The starting design is an antibody Fv modelled against a YmaF family protein from Desulfosporosinus, with its heavy-chain and light-chain loops resting on a surface of strands and the loops beside them. All structures and binding effects described here are inferred by computation, and none has been observed experimentally.

Target sequence, possibly a single domain: MRTGLTHVHSFSFVTSVNDQHSHTIAGQTSLGAAYGVSHVHCYKGTTSWNSGHVHYYSNITGPAIYLADGSHVHCHRGTTAMENNHSHSYCGTDYPSC

Starting design: VH: EVQLVESGGGLVQPGGSLRLSCAASEFDFSFRPMSWVRQAPGKGLEWVSVILGQFYTYYADSVKGRFTISRDNSKNTLYLQMNSLRAEDTGVYYCARGLQQDDGYWGQGTLVTVSS VL: DIQMTQSPSSLSASVGDRVTITCQASQDVYDGLNWYQQKPGKAPKLLIFDATDLHTGVPSRFSASGSGTDFTFTISSLQPEDIATYYCHQNAYETSTFGQGTRLEIK

Co-folded model of the target and the binder:
Amino acid sequence: MRTGLTHVHSFSFVTSVNDQHSHTIAGQTSLGAAYGVSHVHCYKGTTSWNSGHVHYYSNITGPAIYLADGSHVHCHRGTTAMENNHSHSYCGTDYPSC
Amino acid sequence: EVQLVESGGGLVQPGGSLRLSCAASEFDFSFRPMSWVRQAPGKGLEWVSVILGQFYTYYADSVKGRFTISRDNSKNTLYLQMNSLRAEDTGVYYCARGLQQDDGYWGQGTLVTVSS
Amino acid sequence: DIQMTQSPSSLSASVGDRVTITCQASQDVYDGLNWYQQKPGKAPKLLIFDATDLHTGVPSRFSASGSGTDFTFTISSLQPEDIATYYCHQNAYETSTFGQGTRLEIK
Repeated sequence: MRTGLTHVHSFSFVTSVNDQHSHTIAGQTSLGAAYGVSHVHCYKGTTSWNSGHVHYYSNITGPAIYLADGSHVHCHRGTTAMENNHSHSYCGTDYPSC
Repeated sequence: EVQLVESGGGLVQPGGSLRLSCAASEFDFSFRPMSWVRQAPGKGLEWVSVILGQFYTYYADSVKGRFTISRDNSKNTLYLQMNSLRAEDTGVYYCARGLQQDDGYWGQGTLVTVSS
Repeated sequence: DIQMTQSPSSLSASVGDRVTITCQASQDVYDGLNWYQQKPGKAPKLLIFDATDLHTGVPSRFSASGSGTDFTFTISSLQPEDIATYYCHQNAYETSTFGQGTRLEIK
């Protein structure tokens, strides 16, 4: 039975440093979408403002990673859209579903 | 209607390289996992690879280290870079949506022939 | 990679016969098992997903059962248009696998 299709995850993490600054990526994911017998989430938004701009991002998480207490998280990894002739990579984990 | 159109197939010598493309339309490409499946002449289907969003990729053991799946969401295009090609890589290569999400849309396939 | 073994590799049956094809996984794939139909020169068509669920527009004569490692696909009353090769497919993990296929012919 597939699970995780009726919840979202909040996320907040910092991008890589590029062009001598970084941004925060924060928000909530979509509801879960089936992936095999596991699930994933879509997410999109704009980063925090820094150095006069923001970056757009849009992606799909990795599959669920279950923690010892039975809750789960997803990994977020990718690259923001180009803005001001640069972009930022990111790699973070969202907050557990309670 | 969902359309998936593969291209880039052809004749290549063993040890050579080839890049396949799959143009996608009529759905939100950036939020769908995308897969490659191949079929040697007269043989069965063989799953090759999947890409999940911008980053997470998975490969069949037979192609790990030689093939790279990628996508360009701004162009609605899926790619398969095939290096160090072998005769056993010969076959029709299909682009597919939904193999991991079960909605069953496939392209028409493009033929790759690896021969001296 | 997980191995998927279909039985039989080929079979012939008459119109109206009940046809059964089996698929065995080398490890637990839970309900992550699909059935595809492929006619010559065409891309595969999804018939059944999540081990038992009919895809949209698939005739009710097609059915499937099983979970874990042992799965069964059935055509309750074979029709002439059902001539094809049938594949099981596991998608329970990050990688997926097709069975070797079963070629079905009409006597």

Residues are numbered sequentially along each chain. Heavy-chain CDR-H2 lies against target N59, T61 and R77, while CDR-H1 touches target C42. CDR-H3 meets the target's A34 to G36 stretch, and light-chain Y30 rests on target V37. Heavy-chain D102 and light-chain D50 form salt bridges with target R2. This Fv is the initial working design.

## Candidate 1: light-chain 32

Light-chain G32Y, in CDR-L1, makes the modelled interaction stronger. Glycine has no steady contact, whereas tyrosine packs on target R2, G36 and V37 and hydrogen-bonds to R2 and the G36 backbone. Target R2 also trades its original salt-bridge partners for light-chain D31. The gain probably comes from filling empty space with a ring, which can lie against arginine and valine alike. G32Y enters the working design.

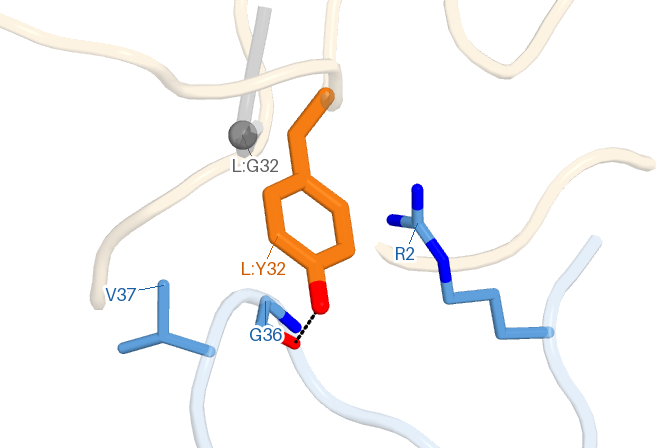
Light-chain G32Y beside target R2, G36 and V37, with the old side chain in gray, the new one in orange and target residues in blue. Here and below, any dashes link polar atoms that lie close in one sampled model; a bond that most other predictions lack is treated as absent in the text.

## Candidate 2: heavy-chain 55 and light-chain 32

With heavy-chain F55Y + light-chain Y32N, the modelled interaction is about as strong as before. In CDR-H2, tyrosine keeps the packing on target R77 and adds a hydrogen bond to it. The shorter asparagine only grazes target R2, G36 and V37, and light-chain D31 loses its salt bridge. A gain may be offsetting a loss, but the pair cannot establish that. Neither substitution is kept.

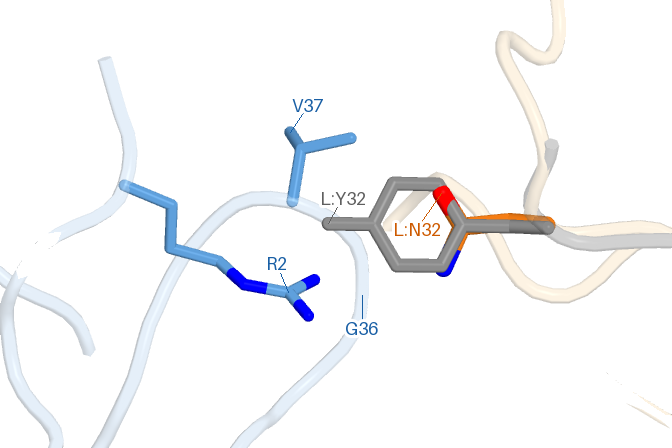
Light-chain Y32N with target R2, G36 and V37.

## Candidate 3: heavy-chain 56 and light-chain 50

Heavy-chain Y56W + light-chain D50Y strengthens the modelled interaction. In CDR-H2, tyrosine covers target T61 and G62, and the broader tryptophan extends to C75, H76 and R77. In CDR-L2, an aspartate that now scarcely reaches target R2 becomes a ring that packs on it.

Heavy-chain L52 also gains packing on target V40, I60 and P63, although hydrogen bonds to target S58 and Y35 disappear. Wider nonpolar coverage plausibly outweighs those losses, but the credit cannot be divided. Both substitutions are carried forward.

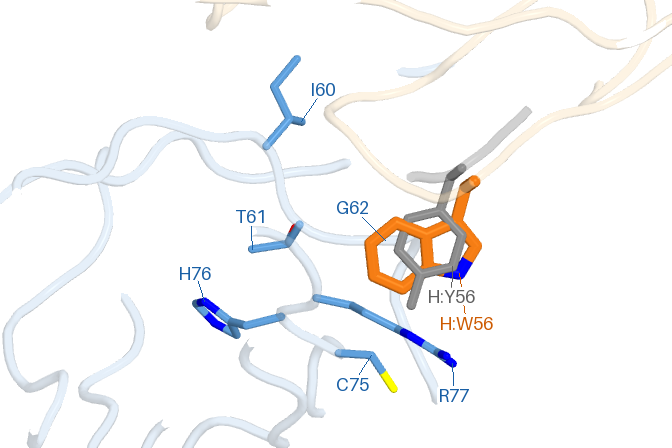
Heavy-chain Y56W among target T61, G62, C75, H76 and R77.

## Candidate 4: heavy-chain 33

The modelled interaction gets stronger with heavy-chain P33F in CDR-H1. Proline packs on target Y35 and I60; phenylalanine also reaches V40, as heavy-chain L52 gives up V40 and I60. Heavy-chain F31, W56 and Y58 gain packing on target N59, P63 and Y35, respectively. A larger hydrophobic side chain appears to suit this nonpolar patch, and P33F joins the working design.

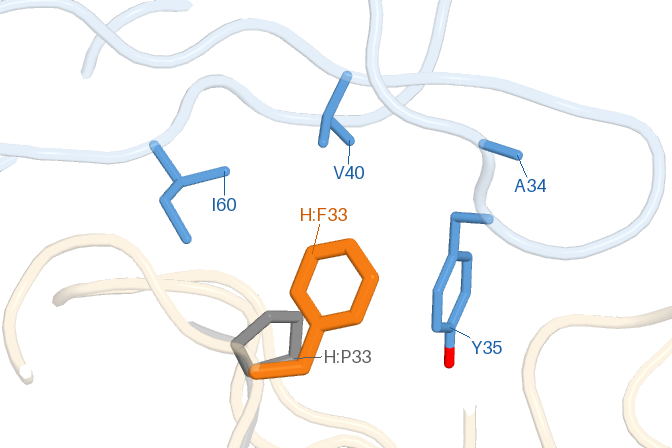
Heavy-chain P33F beside target Y35, V40 and I60.

## Candidate 5: heavy-chain 52 and light-chain 93

Heavy-chain L52I + light-chain Y93R weakens the modelled interaction. In CDR-H2, isoleucine retains target Y35 but exchanges P63 for I60, and heavy-chain W56 loses target P63, H76 and R77. In CDR-L3, tyrosine's packing on target V37 gives way to an arginine that merely brushes Y35. Either the altered branching near the tryptophan or the missing ring could be responsible, and both substitutions are dropped.

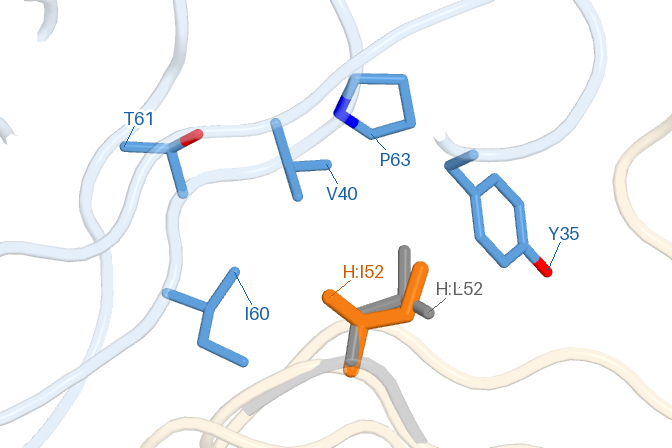
Heavy-chain L52I with target Y35, I60 and P63.

## Candidate 6: heavy-chain 55 and light-chain 32

For heavy-chain F55L + light-chain Y32F, the modelled interaction is weaker. Leucine still packs on target R77, but neighbouring heavy-chain W56 loses target P63 and H76. Phenylalanine preserves the light-chain packing on target R2, G36 and V37 but has no hydroxyl to bond with the G36 backbone. This pair alone cannot show which loss matters, and the working design stays as it is.

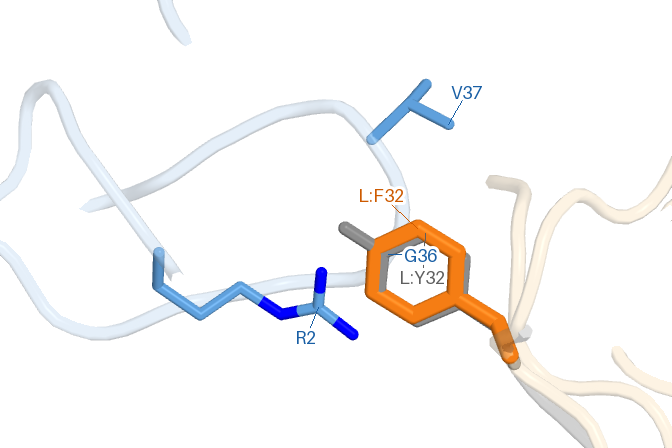
Light-chain Y32F with target R2, G36 and V37.

## Candidate 7: heavy-chain 33 and 58

Heavy-chain F33K + Y58F leaves the modelled interaction much weaker. Lysine keeps target Y35 and hydrogen-bonds to the A34 backbone, but abandons V40 and I60. At heavy-chain 58, in CDR-H2, either ring packs on target Y35. Heavy-chain F31 and W56 also lose some packing. The cost of placing a charge in a hydrophobic patch is a likely explanation, though it is not isolated here. The pair is discarded.

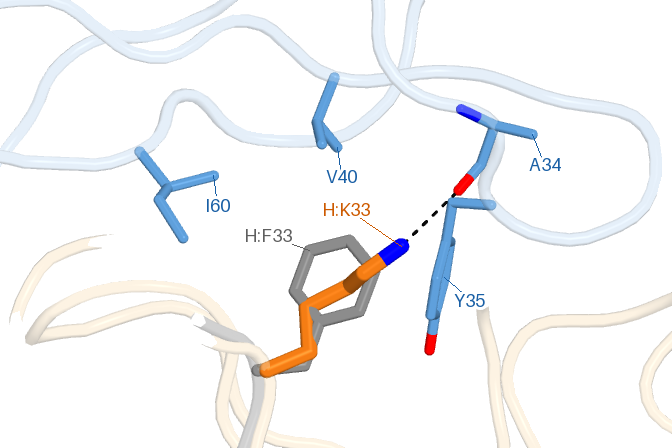
Heavy-chain F33K near target A34, Y35, V40 and I60.

## Candidate 8: heavy-chain 31

Heavy-chain F31M, in CDR-H1, barely alters the strength of the modelled interaction. Phenylalanine packs on target C42, Y43, K44, S58 and N59, while methionine keeps only C42, S58 and N59. The ring's extra reach therefore seems to contribute little on this rather polar surface. The working design retains phenylalanine.

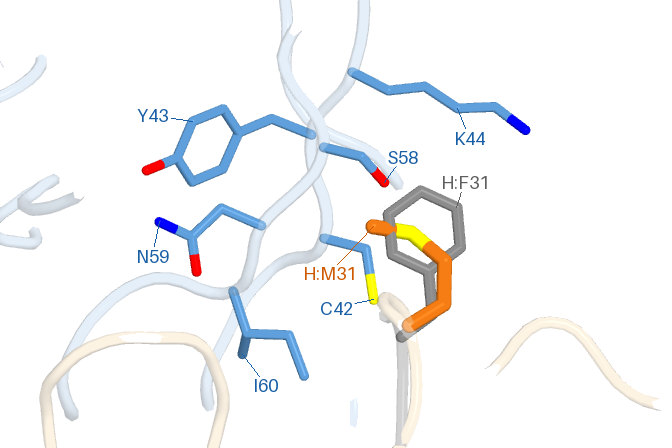
Heavy-chain F31M against target C42, Y43, K44, S58 and N59.

## Candidate 9: light-chain 94

After light-chain E94D, in CDR-L3, the modelled interaction is essentially unchanged. Both residues hydrogen-bond to target Y35 through their own backbone, which probably explains why shortening the side chain matters so little. Glutamate stays.

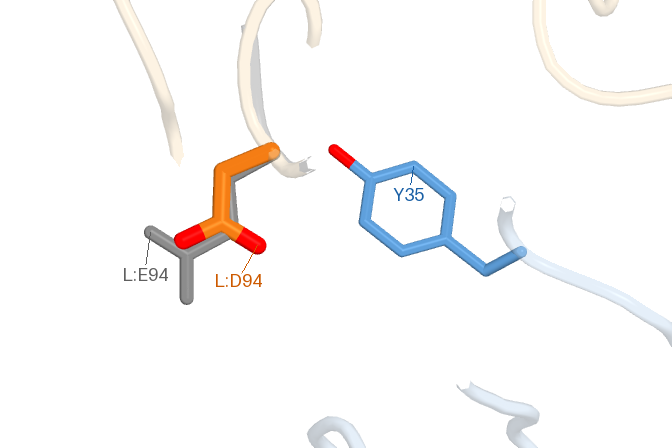
Light-chain E94D beside target Y35.

## Candidate 10: heavy-chain 50 and light-chain 50

The modelled interaction becomes far weaker with heavy-chain V50L + light-chain Y50Q. In CDR-H2, leucine packs on target Y35, which valine hardly reaches, but heavy-chain Y58 loses that same residue and W56 loses target P63. Glutamine, unlike the light-chain tyrosine, makes no lasting contact with target R2. Crowding around target Y35, the uncovering of R2, or both may be to blame. Neither substitution is retained.

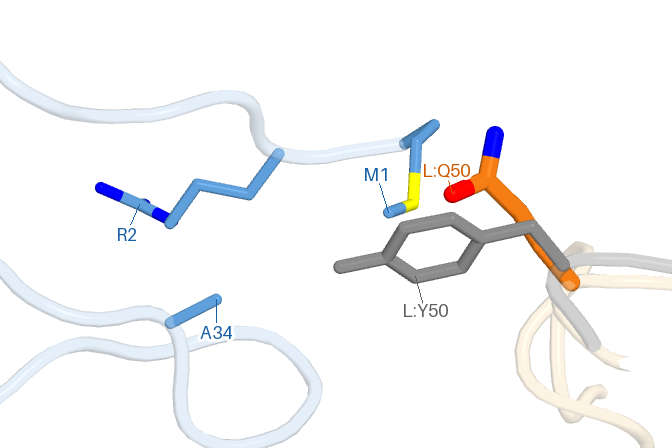
Light-chain Y50Q near target M1, R2 and A34.

## Candidate 11: heavy-chain 31 and light-chain 91

Heavy-chain F31Q + light-chain N91H yields a stronger modelled interaction. Glutamine still packs on target C42, and replaces the ring's other packing with hydrogen bonds to target S58 and the backbone of Y43 and N59. Heavy-chain D28 gains a salt bridge with target K44. In CDR-L3, asparagine and histidine both just graze target G36.

An amide can donate and accept hydrogen bonds, so it may satisfy strand backbone groups that phenylalanine and methionine only cover. The contacts point to glutamine, but the substitutions are not tested separately, and both enter the working design.

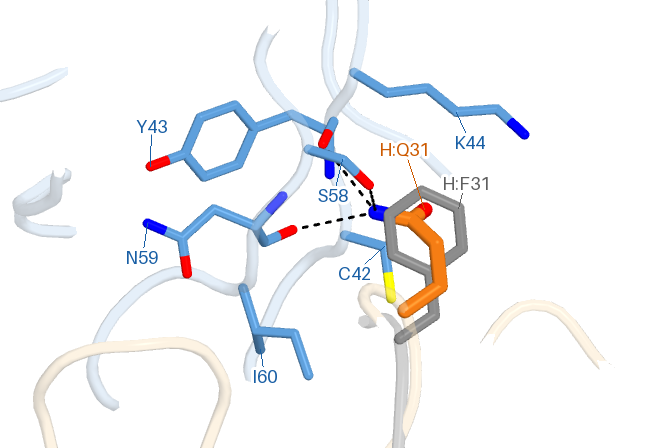
Heavy-chain F31Q with target C42, Y43, K44, S58 and N59.

## Candidate 12: light-chain 32

Light-chain Y32S makes the modelled interaction weaker. Serine loses the packing on target R2, G36 and V37 along with the G36 hydrogen bond. Heavy-chain Q101 gains a bond to the target A34 backbone, apparently without making up the difference. A hydroxyl on so short a side chain seems unable to reach this surface, and tyrosine remains.

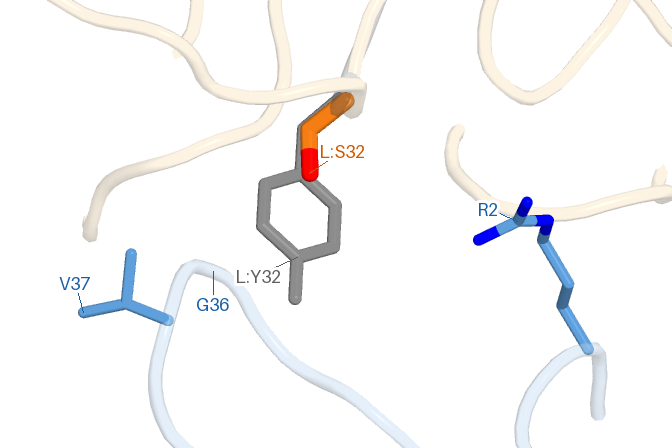
Light-chain Y32S near target R2, G36 and V37.

## Candidate 13: heavy-chain 33

With heavy-chain F33M, the modelled interaction holds about level. Methionine packs on target Y35 but not V40 or I60, while heavy-chain L52 picks up target P63. Considered alongside proline and lysine, this suggests that uncharged, hydrophobic bulk matters more than the ring's particular contacts. Phenylalanine is kept.

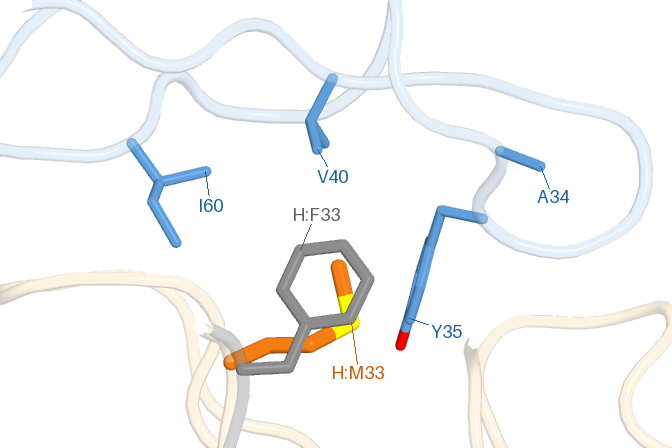
Heavy-chain F33M beside target Y35, V40 and I60.

## Candidate 14: heavy-chain 30 and light-chain 30

Heavy-chain S30A + light-chain Y30F has no clear effect on the modelled interaction. In CDR-H1, alanine loses serine's hydrogen bond to target S58 but still packs there. In CDR-L1, either ring rests on target V37. Both hydroxyls appear dispensable, perhaps because water serves as an equally good partner. The working design is unchanged.

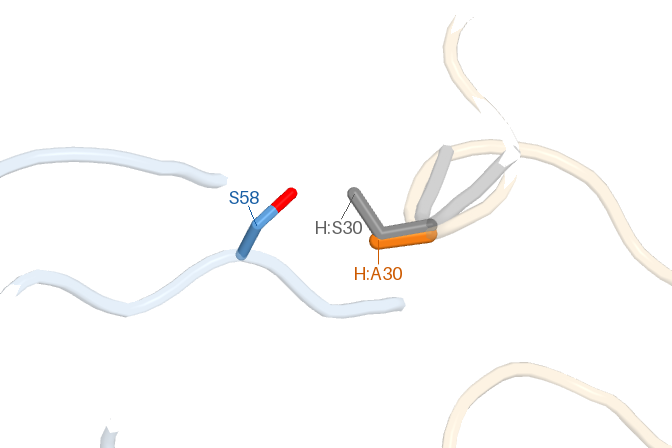
Heavy-chain S30A next to target S58.

## Candidate 15: heavy-chain 53 and light-chain 32

Heavy-chain G53D + light-chain Y32I sharply weakens the modelled interaction. In CDR-H2, aspartate, like glycine, makes only slight contact near target N59 and I60. However, heavy-chain Q54 loses its hydrogen bond and packing with target N59, and W56 loses target T61. Isoleucine keeps target G36 and V37 but loses R2 and the G36 hydrogen bond, while light-chain D53 gains a salt bridge to R2.

The added aspartate may disturb the seating of CDR-H2, although isoleucine could share the cost. Neither is carried forward.

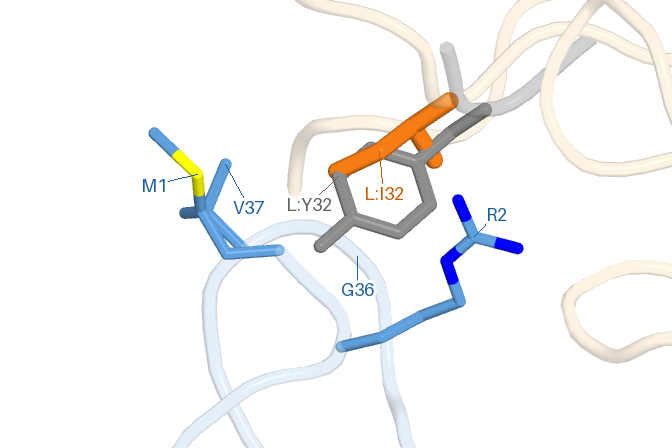
Light-chain Y32I with target R2, G36 and V37.

## Candidate 16: light-chain 32

Light-chain Y32F on its own leaves the modelled interaction much as it was. The ring still packs on target R2, G36 and V37, and losing the G36 hydrogen bond costs little. Packing thus seems to be tyrosine's main contribution. This also implicates heavy-chain F55L in the weakening of candidate 6, though the working design has changed since then. Tyrosine stays.

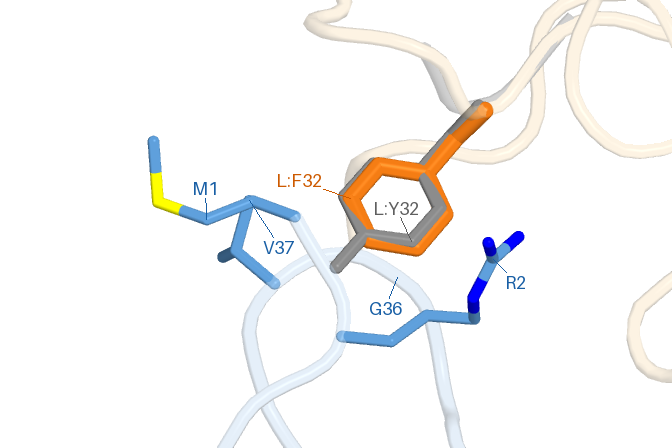
Light-chain Y32F against target R2, G36 and V37.

## Candidate 17: heavy-chain 53

Under heavy-chain G53W, the modelled interaction gets much weaker. Tryptophan packs on target N59 and I60, which glycine hardly contacts, and hydrogen-bonds to N59. Yet heavy-chain D28 loses its salt bridge to target K44, and heavy-chain S30 loses target S58. As with aspartate, the neighbours suffer, suggesting that this position lacks room for such side chains or needs glycine's backbone flexibility. Glycine is retained.

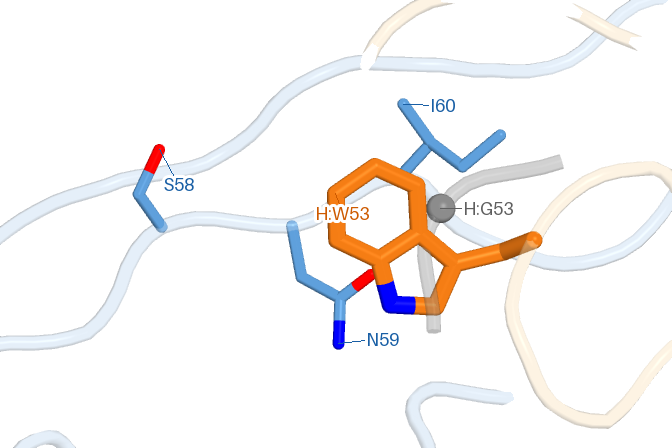
Heavy-chain G53W beside target S58, N59 and I60.

## The resulting design

Candidate 11 is the best overall, carrying heavy-chain F31Q + P33F + Y56W and light-chain G32Y + D50Y + N91H. Its modelled interaction is far stronger than that of the starting design, and its interface is predicted with confidence.

Final design: VH: EVQLVESGGGLVQPGGSLRLSCAASEFDFSQRFMSWVRQAPGKGLEWVSVILGQFWTYYADSVKGRFTISRDNSKNTLYLQMNSLRAEDTGVYYCARGLQQDDGYWGQGTLVTVSS VL: DIQMTQSPSSLSASVGDRVTITCQASQDVYDYLNWYQQKPGKAPKLLIFYATDLHTGVPSRFSASGSGTDFTFTISSLQPEDIATYYCHQHAYETSTFGQGTRLEIK

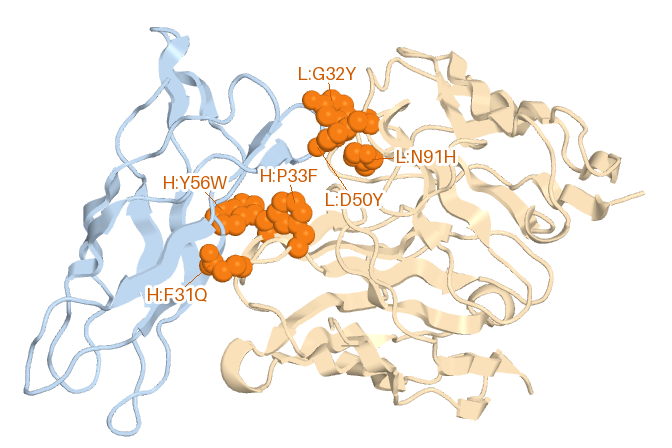
The whole final complex, with the target in pale blue, the binder in pale orange and side chains that differ from the start as orange spheres.

## What the target asks of a binder

The predictions favor a ring at light-chain 32, spanning target R2, G36 and V37, with its hydroxyl optional. At heavy-chain 33 they favor a sizeable hydrophobic residue, phenylalanine or methionine, against target Y35.

With less certainty, because the evidence comes from paired substitutions, they favor tyrosine at light-chain 50 over target R2, a ring at heavy-chain 55 on target R77, and tryptophan at heavy-chain 56 across target T61 to P63 and C75 to R77. The same caution applies to glutamine at heavy-chain 31, which bonds to the strands around target Y43, S58 and N59.

The predictions argue against shrinking light-chain 32 to serine or adding bulk at heavy-chain 53, and probably against charge at heavy-chain 33 or 53. A new contact is expected to help most when it fills available space and leaves the neighbouring loops seated.